# Shaping a nanobody against a response regulator receiver protein

The target is a response regulator receiver protein from Chloroflexineae.

Target sequence: MTTFDILLIEDSPSQALQFRLMLEQAGYRVQVAGTGMEGWRAASVLKPRMILLDIDLPGLDGFQVLSRLKRDRATKGTPVVMLTHRDHVSSVQRAIDLGADDYLFKDDAAVALLPVVEQAMALAQVAHA

Starting nanobody, numbered sequentially along the chain: QVQLVESGGGSVQAGGSLRLSCAASGYTLSSANIGWFRQAPGKEREGVAALSRGGIVTYYADSVKGRFTVSLDNAKNTVYLQMNSLKPEDTALYYCAAREAYSGLLRNPASADYWGQGTQVTVSA

Predicted complex (target, then binder):
Amino acid sequence: MTTFDILLIEDSPSQALQFRLMLEQAGYRVQVAGTGMEGWRAASVLKPRMILLDIDLPGLDGFQVLSRLKRDRATKGTPVVMLTHRDHVSSVQRAIDLGADDYLFKDDAAVALLPVVEQAMALAQVAHA
Amino acid sequence: QVQLVESGGGSVQAGGSLRLSCAASGYTLSSANIGWFRQAPGKEREGVAALSRGGIVTYYADSVKGRFTVSLDNAKNTVYLQMNSLKPEDTALYYCAAREAYSGLLRNPASADYWGQGTQVTVSA
């Protein structure tokens, strides 16, 4: 089974395509899940190197997905970067307190997406040093 | 010219406290993602605390949560790391670092744009 680099959990098809294209142009292999349930299951099976997780998801929301990922031994070591809107800053601190490794405001993606992803990838590798 | 200068390191016994300072010149810390890092002998440099732009989000490594607190004094353009309940394993050279402001936390040394020279913290048993 080929390990994907990035699991993107995002329910907006247009936003998911935008992020996917930016990441693939940088050389990352990306899998997209459109719901929290799909995302949680995909993280367990595909074992991505990192996860981009939208807070606003149908069904299991991003906080519920995050909590499950960080409590499960199979996924708790996988870096999770939260995607959110700038006006939801209190949600970011809550996510960090629940174990998220970083955050990205969606309106900042043109500048910040790749630097944030590169950091998350590097954090994943520290566990084996 | 950007300069970050750490101070406040020293020797303390286990259970003690220290406050590290990082004063900036040529750069406004409130506009940056700020990180505190440490490097123990024979180990890689690791992030211990981070403060996002504007001070709105904080992060702490699990090994220091509840014991360390990061804060920013905008008027003095200085970031602090308050270290309480120190343990021998906290012994390390401590660095402050800054990255150009955008989303996120400064947690990986490779992501930093600016570094201080470091200040030594030694915690004896």

All structures and binding effects described here come from computation, not from experiment.

## CDR2 and the centre of CDR3

What does V57T, in the binder's CDR2, do to the starting design? The mutant is predicted to bind much worse. In the starting design, which serves as the first template, Val57 rests against the target's Val92 and Tyr103, whereas the mutant cannot be placed reliably on the target. Threonine is about the size of valine but trades a methyl group for a hydroxyl, so the likely problem is polarity in a greasy spot.

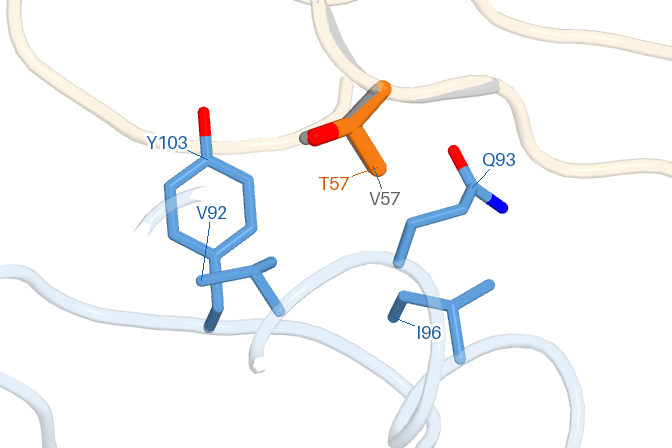
V57T beside target Val92, Gln93, Ile96 and Tyr103, with the old side chain in gray, the new one in orange and the target's residues in blue. Dashes in these pictures mark polar contacts in a single prediction; the text follows the consensus of the predictions, so the two can differ.

How does L105K, in CDR3, compare with the template? Its predicted effect is strongly negative. The binder's Leu105 lies against target Ile96 and Tyr103, while its backbone hydrogen-bonds to Asp102 and Gln119. With lysine, no dependable binding arrangement emerges. This patch probably needs a nonpolar side chain and makes a poor home for a charge.

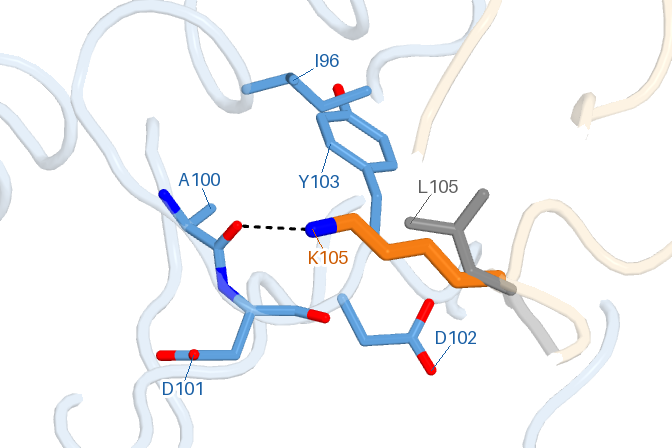
L105K with target Ile96, Asp101, Asp102 and Tyr103.

What follows from N108V, further along CDR3? This change is predicted to be helpful. The binder's Asn108 touches target Gln119 and hydrogen-bonds to it through the backbone. Valine keeps these interactions and also reaches Ala122 and Leu123 on the same helix. A small hydrophobic side chain seems to suit those nonpolar neighbours better than an amide does. This mutant becomes the template.

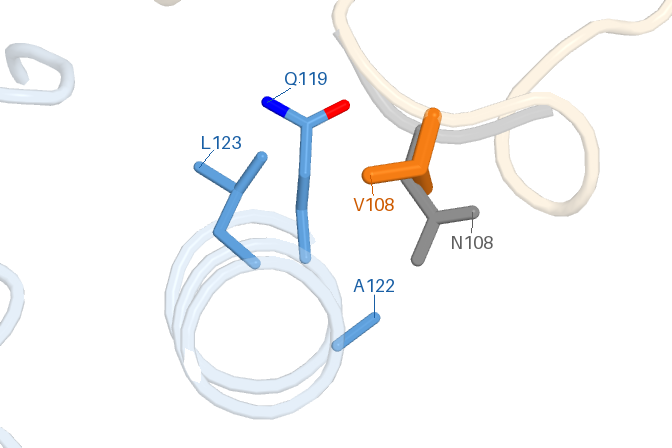
N108V with target Gln119, Ala122 and Leu123.

How does the binder respond to S103F in CDR3? It is predicted to bind far worse. Its Ser103 nestles against target Tyr103, Leu104, Phe105 and Asp108, hydrogen-bonding to Asp108 and to the backbone of Phe105. The phenylalanine mutant has no trustworthy position on the target. A rigid ring cannot replace the hydroxyl's hydrogen bonds and may be hard to fit here.

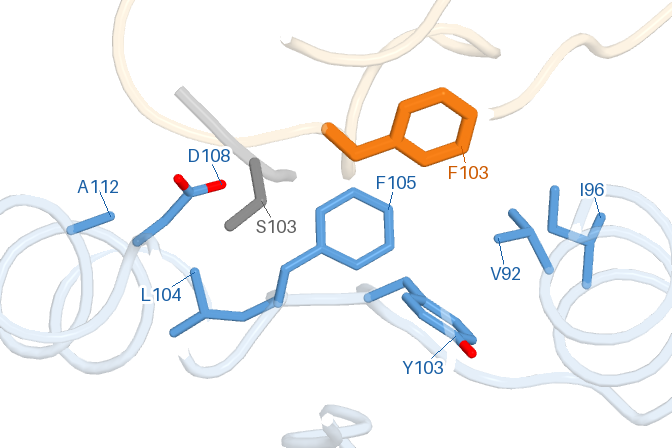
S103F with target Tyr103, Leu104, Phe105 and Asp108.

What happens with Y102M, one position earlier? The change is predicted to be very harmful. The binder's Tyr102 sits against target Ala112 and Pro115. The mutant docks differently, and its methionine ends up by target Ile96, Asp102 and Tyr103. A flexible chain may be unable to hold the loop against the helix as a flat ring does.

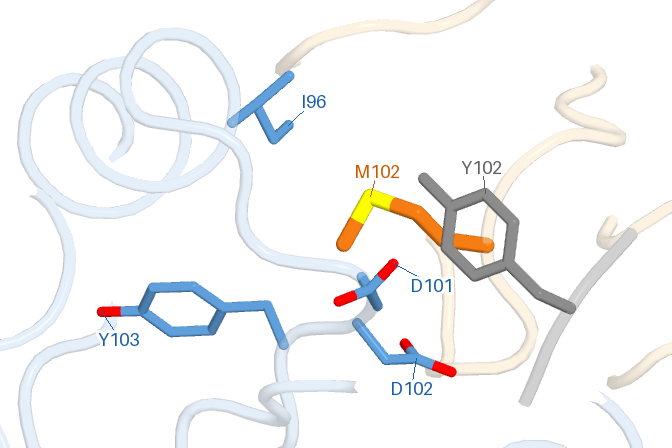
Y102M with target Ile96, Asp101, Asp102 and Tyr103.

How do V57I and S103R fare together? Their predicted effect is negative. Ile57 keeps valine's contacts with target Val92 and Tyr103 and adds Gln93. Arg103 gives up serine's hydrogen bonds and leans on target Pro115 instead. Elsewhere, the binder's Ser52 loses target Tyr103, and its Tyr102 loses Ala112 and Pro115. These losses may explain the decline, but neither change can be blamed individually.

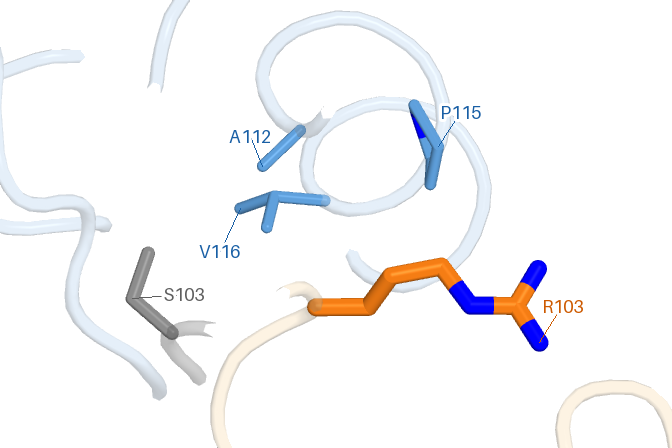
S103R with target Ala112, Pro115 and Val116.

What comes of pairing I56Y in CDR2 with L106F in CDR3? This mutant is predicted to bind much worse. In the template, Ile56 touches target Val89, and Leu106 only grazes Gln119. The mutant sits differently on the target, and neither new ring makes a lasting contact. The added bulk may disturb the loops, though which change matters is unclear.

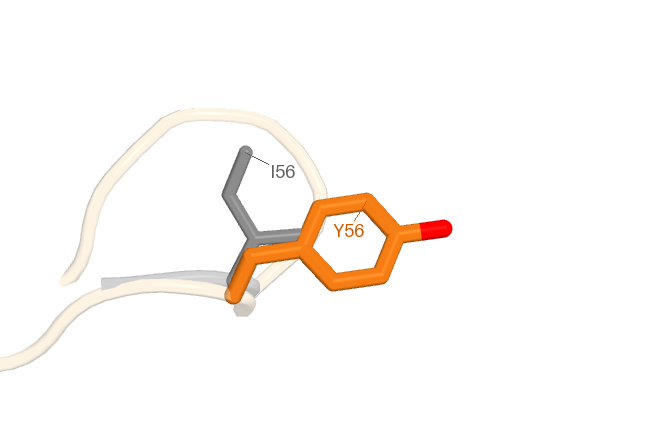
I56Y, with no target residue near enough to be drawn.

## CDR3 and CDR1

What is the effect of R107S in CDR3? It is predicted to be strongly negative. The binder's Arg107 forms a salt bridge with target Asp101 and hydrogen-bonds to that residue's backbone. It also rests on Leu123 and bonds to Gln119 through its own backbone. Serine offers only a hydrogen bond to Gln119. In addition, the binder's Ser103 loses target Tyr103, and its Leu105 loses Ile96. Arginine's reach and charge appear to anchor this stretch of the loop.

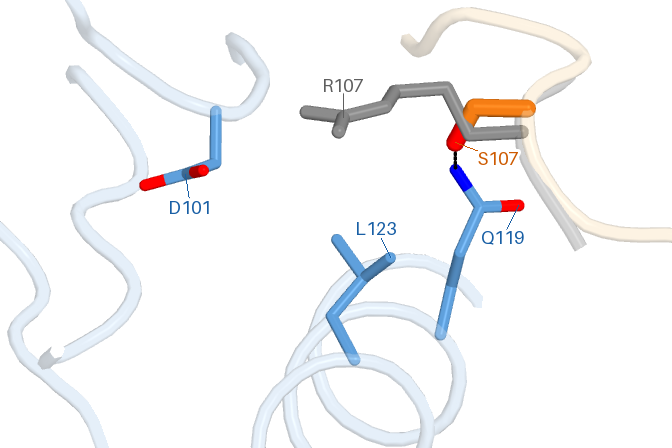
R107S with target Asp101, Gln119 and Leu123.

How does G104T, also in CDR3, turn out? The mutant is predicted to bind worse. The binder's Gly104 makes a backbone-to-backbone hydrogen bond with Tyr103, on a strand of the target. Threonine loses this bond and touches target Val116 instead. The binder's Val57 gains Ile96, but its Ser103 loses contact with Leu104 and Asp108, including the backbone bond to Asp108. Having no side chain, glycine probably lets the loop lie close against the strand.

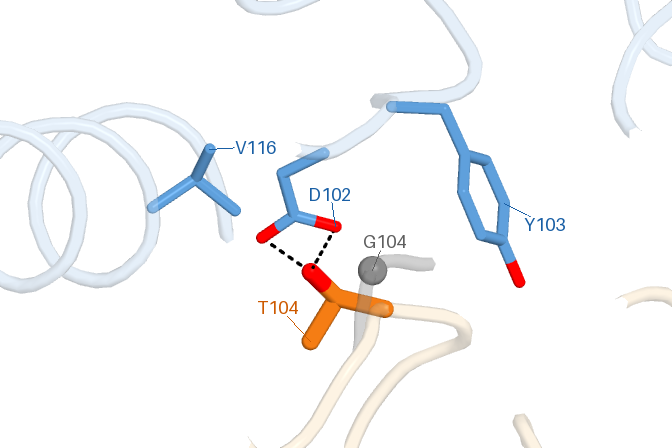
G104T with target Asp102, Tyr103 and Val116.

What do N33A in CDR1 and S111Y in CDR3 do in combination? The pair is predicted to be helpful. Binder position 33 has no persistent contact with the target as either residue. At position 111, serine's hydrogen bond to target Gln119 gives way to a tyrosine lying against Glu118 and Gln119.

The rest of CDR3 adjusts too. The binder's Tyr102 leaves target Ala112, gains Val116 and hydrogen-bonds to Asp102. Its Ser103 stops pressing against target Tyr103 and Leu104 but gains a backbone hydrogen bond to Tyr103. The broad ring at 111 is a plausible contributor, but an indirect effect of Ala33 cannot be excluded. Both changes enter the template.

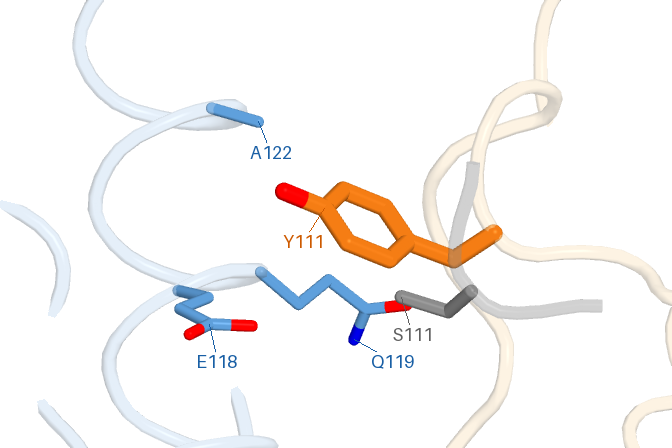
S111Y with target Glu118, Gln119 and Ala122.

## CDR3 along the target's helices

What does S103R do on its own in this template? Here the predicted effect is positive. The binder's Ser103 now contributes only a backbone hydrogen bond to target Tyr103. Arginine instead rests against Asp108 and Ala112 and forms a salt bridge with Asp108, which seems to outweigh having the target's like-charged Arg86 nearby.

The earlier mutant containing S103R lacked this salt bridge. It also carried V57I and had neither Ala33 nor Tyr111, so the difference could come from the accompanying change or from the template. Arg103 is carried forward.

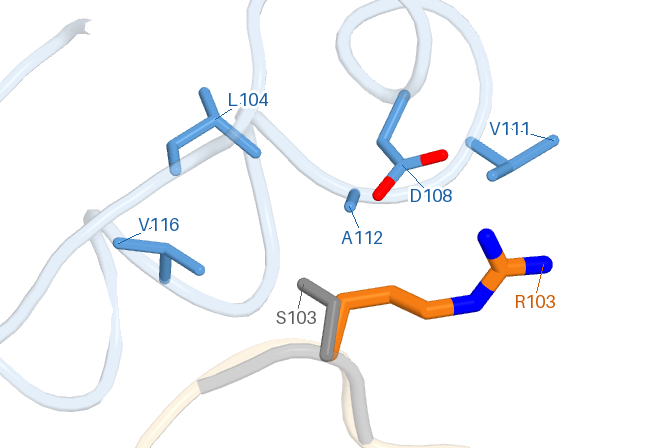
S103R with target Leu104, Asp108, Val111 and Ala112.

How does Y102F compare with the new template? It is predicted to be harmless, with binding about the same. Phenylalanine keeps tyrosine's contacts with target Pro115, Val116 and Gln119 and loses only the hydrogen bond to target Asp102. This suggests that the ring matters more than its hydroxyl. The template keeps tyrosine.

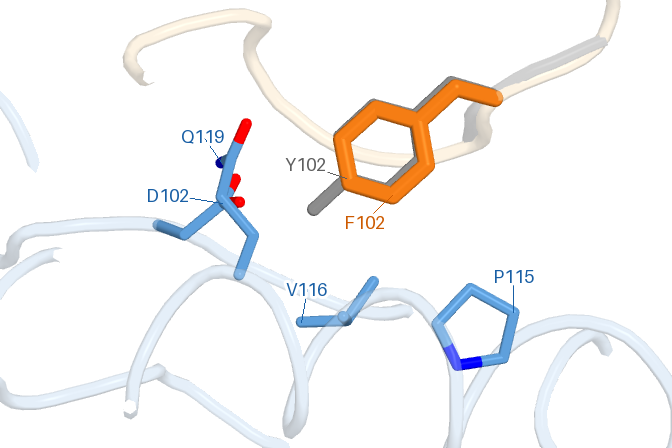
Y102F with target Asp102, Pro115, Val116 and Gln119.

What happens when the binder takes V108K? Predicted binding is far worse. Val108 fits against target Gln119, Ala122 and Leu123, while the lysine mutant yields no reliable complex. A long, charged side chain probably suits this largely nonpolar spot poorly, consistent with valine's advantage over asparagine.

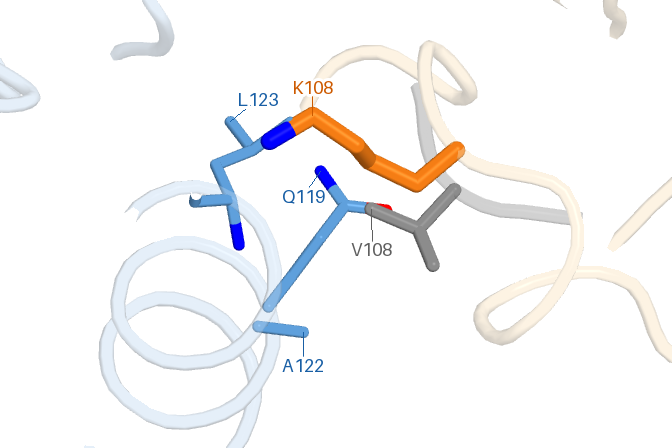
V108K with target Gln119, Ala122 and Leu123.

How does R107S behave in the current template? The change is again predicted to be very harmful. The binder's Arg107 still ties together target Asp101, Gln119 and Leu123, and this time the serine mutant cannot be docked with any certainty. The changes adopted in between apparently do not make up for losing this anchor.

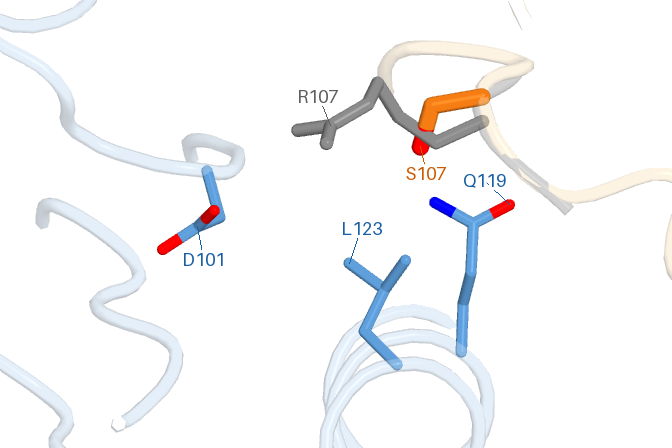
R107S with target Asp101, Gln119 and Leu123.

What is the result of Y102R? Its predicted effect is strongly negative. The binder's Tyr102 covers target Pro115, Val116 and Gln119 and bonds to Asp102, whereas the arginine mutant finds no well-defined placement. Although arginine could in principle pair with an aspartate, it seems a poor substitute for a ring on this mostly nonpolar surface.

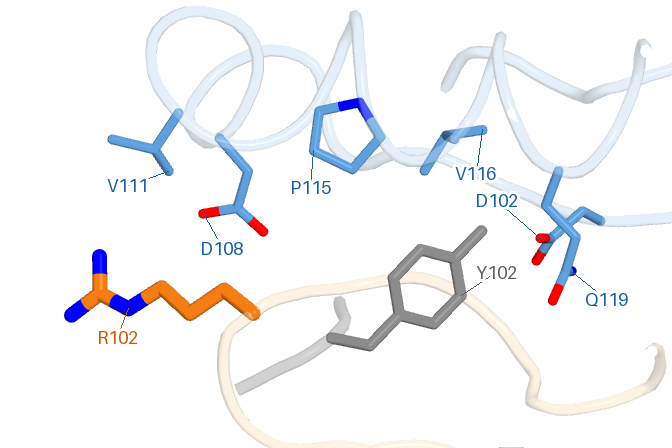
Y102R with target Asp102, Pro115, Val116 and Gln119.

And how does Y102L fare? This mutant is predicted to bind much worse. Leucine loses tyrosine's contacts with target Asp102, Pro115 and Val116 and only brushes Gln119. The binder's Leu105 also loses target Tyr103. Taken with the methionine, arginine and phenylalanine mutants, this suggests that position 102 needs an aromatic ring and that hydrophobicity alone is not enough.

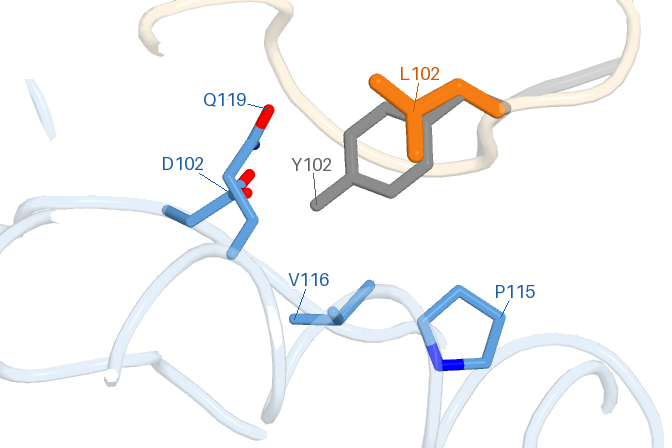
Y102L with target Asp102, Pro115, Val116 and Gln119.

## The whole interface

The best design carries N33A, S103R, N108V and S111Y. It is predicted to bind far better than the starting nanobody, and its interface is modelled with confidence.

Its sequence: QVQLVESGGGSVQAGGSLRLSCAASGYTLSSAAIGWFRQAPGKEREGVAALSRGGIVTYYADSVKGRFTVSLDNAKNTVYLQMNSLKPEDTALYYCAAREAYRGLLRVPAYADYWGQGTQVTVSA

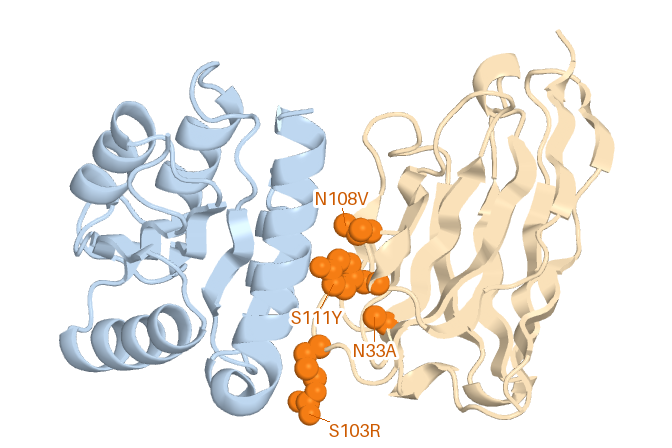
The final complex, with the target in pale blue, the binder in pale orange and the side chains that differ from the start as orange spheres.

The predictions favor a binder whose CDR3 carries most of the interface. They call for an aromatic ring at position 102, either tyrosine or phenylalanine, against target Pro115 and Val116. Glycine suits position 104 beside the target's strand, and leucine suits 105 against Ile96 and Tyr103. A small hydrophobic side chain such as valine fits 108, by target Ala122 and Leu123. Tyrosine at 111, against Glu118 and Gln119, is favored together with Ala33. In CDR2, Val57 supplies a nonpolar contact with target Val92 and Tyr103, supported by Ser52, Ile56, Thr58 and Tyr59.

Positive charge is favored where it meets an aspartate: binder Arg107 with target Asp101 and, in the later template, binder Arg103 with target Asp108. The predictions argue against charged side chains at binder positions 102, 105 and 108, and against methionine or leucine at 102. They also disfavor threonine at 57 or 104, phenylalanine at 103, serine at 107, and the combination of aromatic rings at 56 and 106.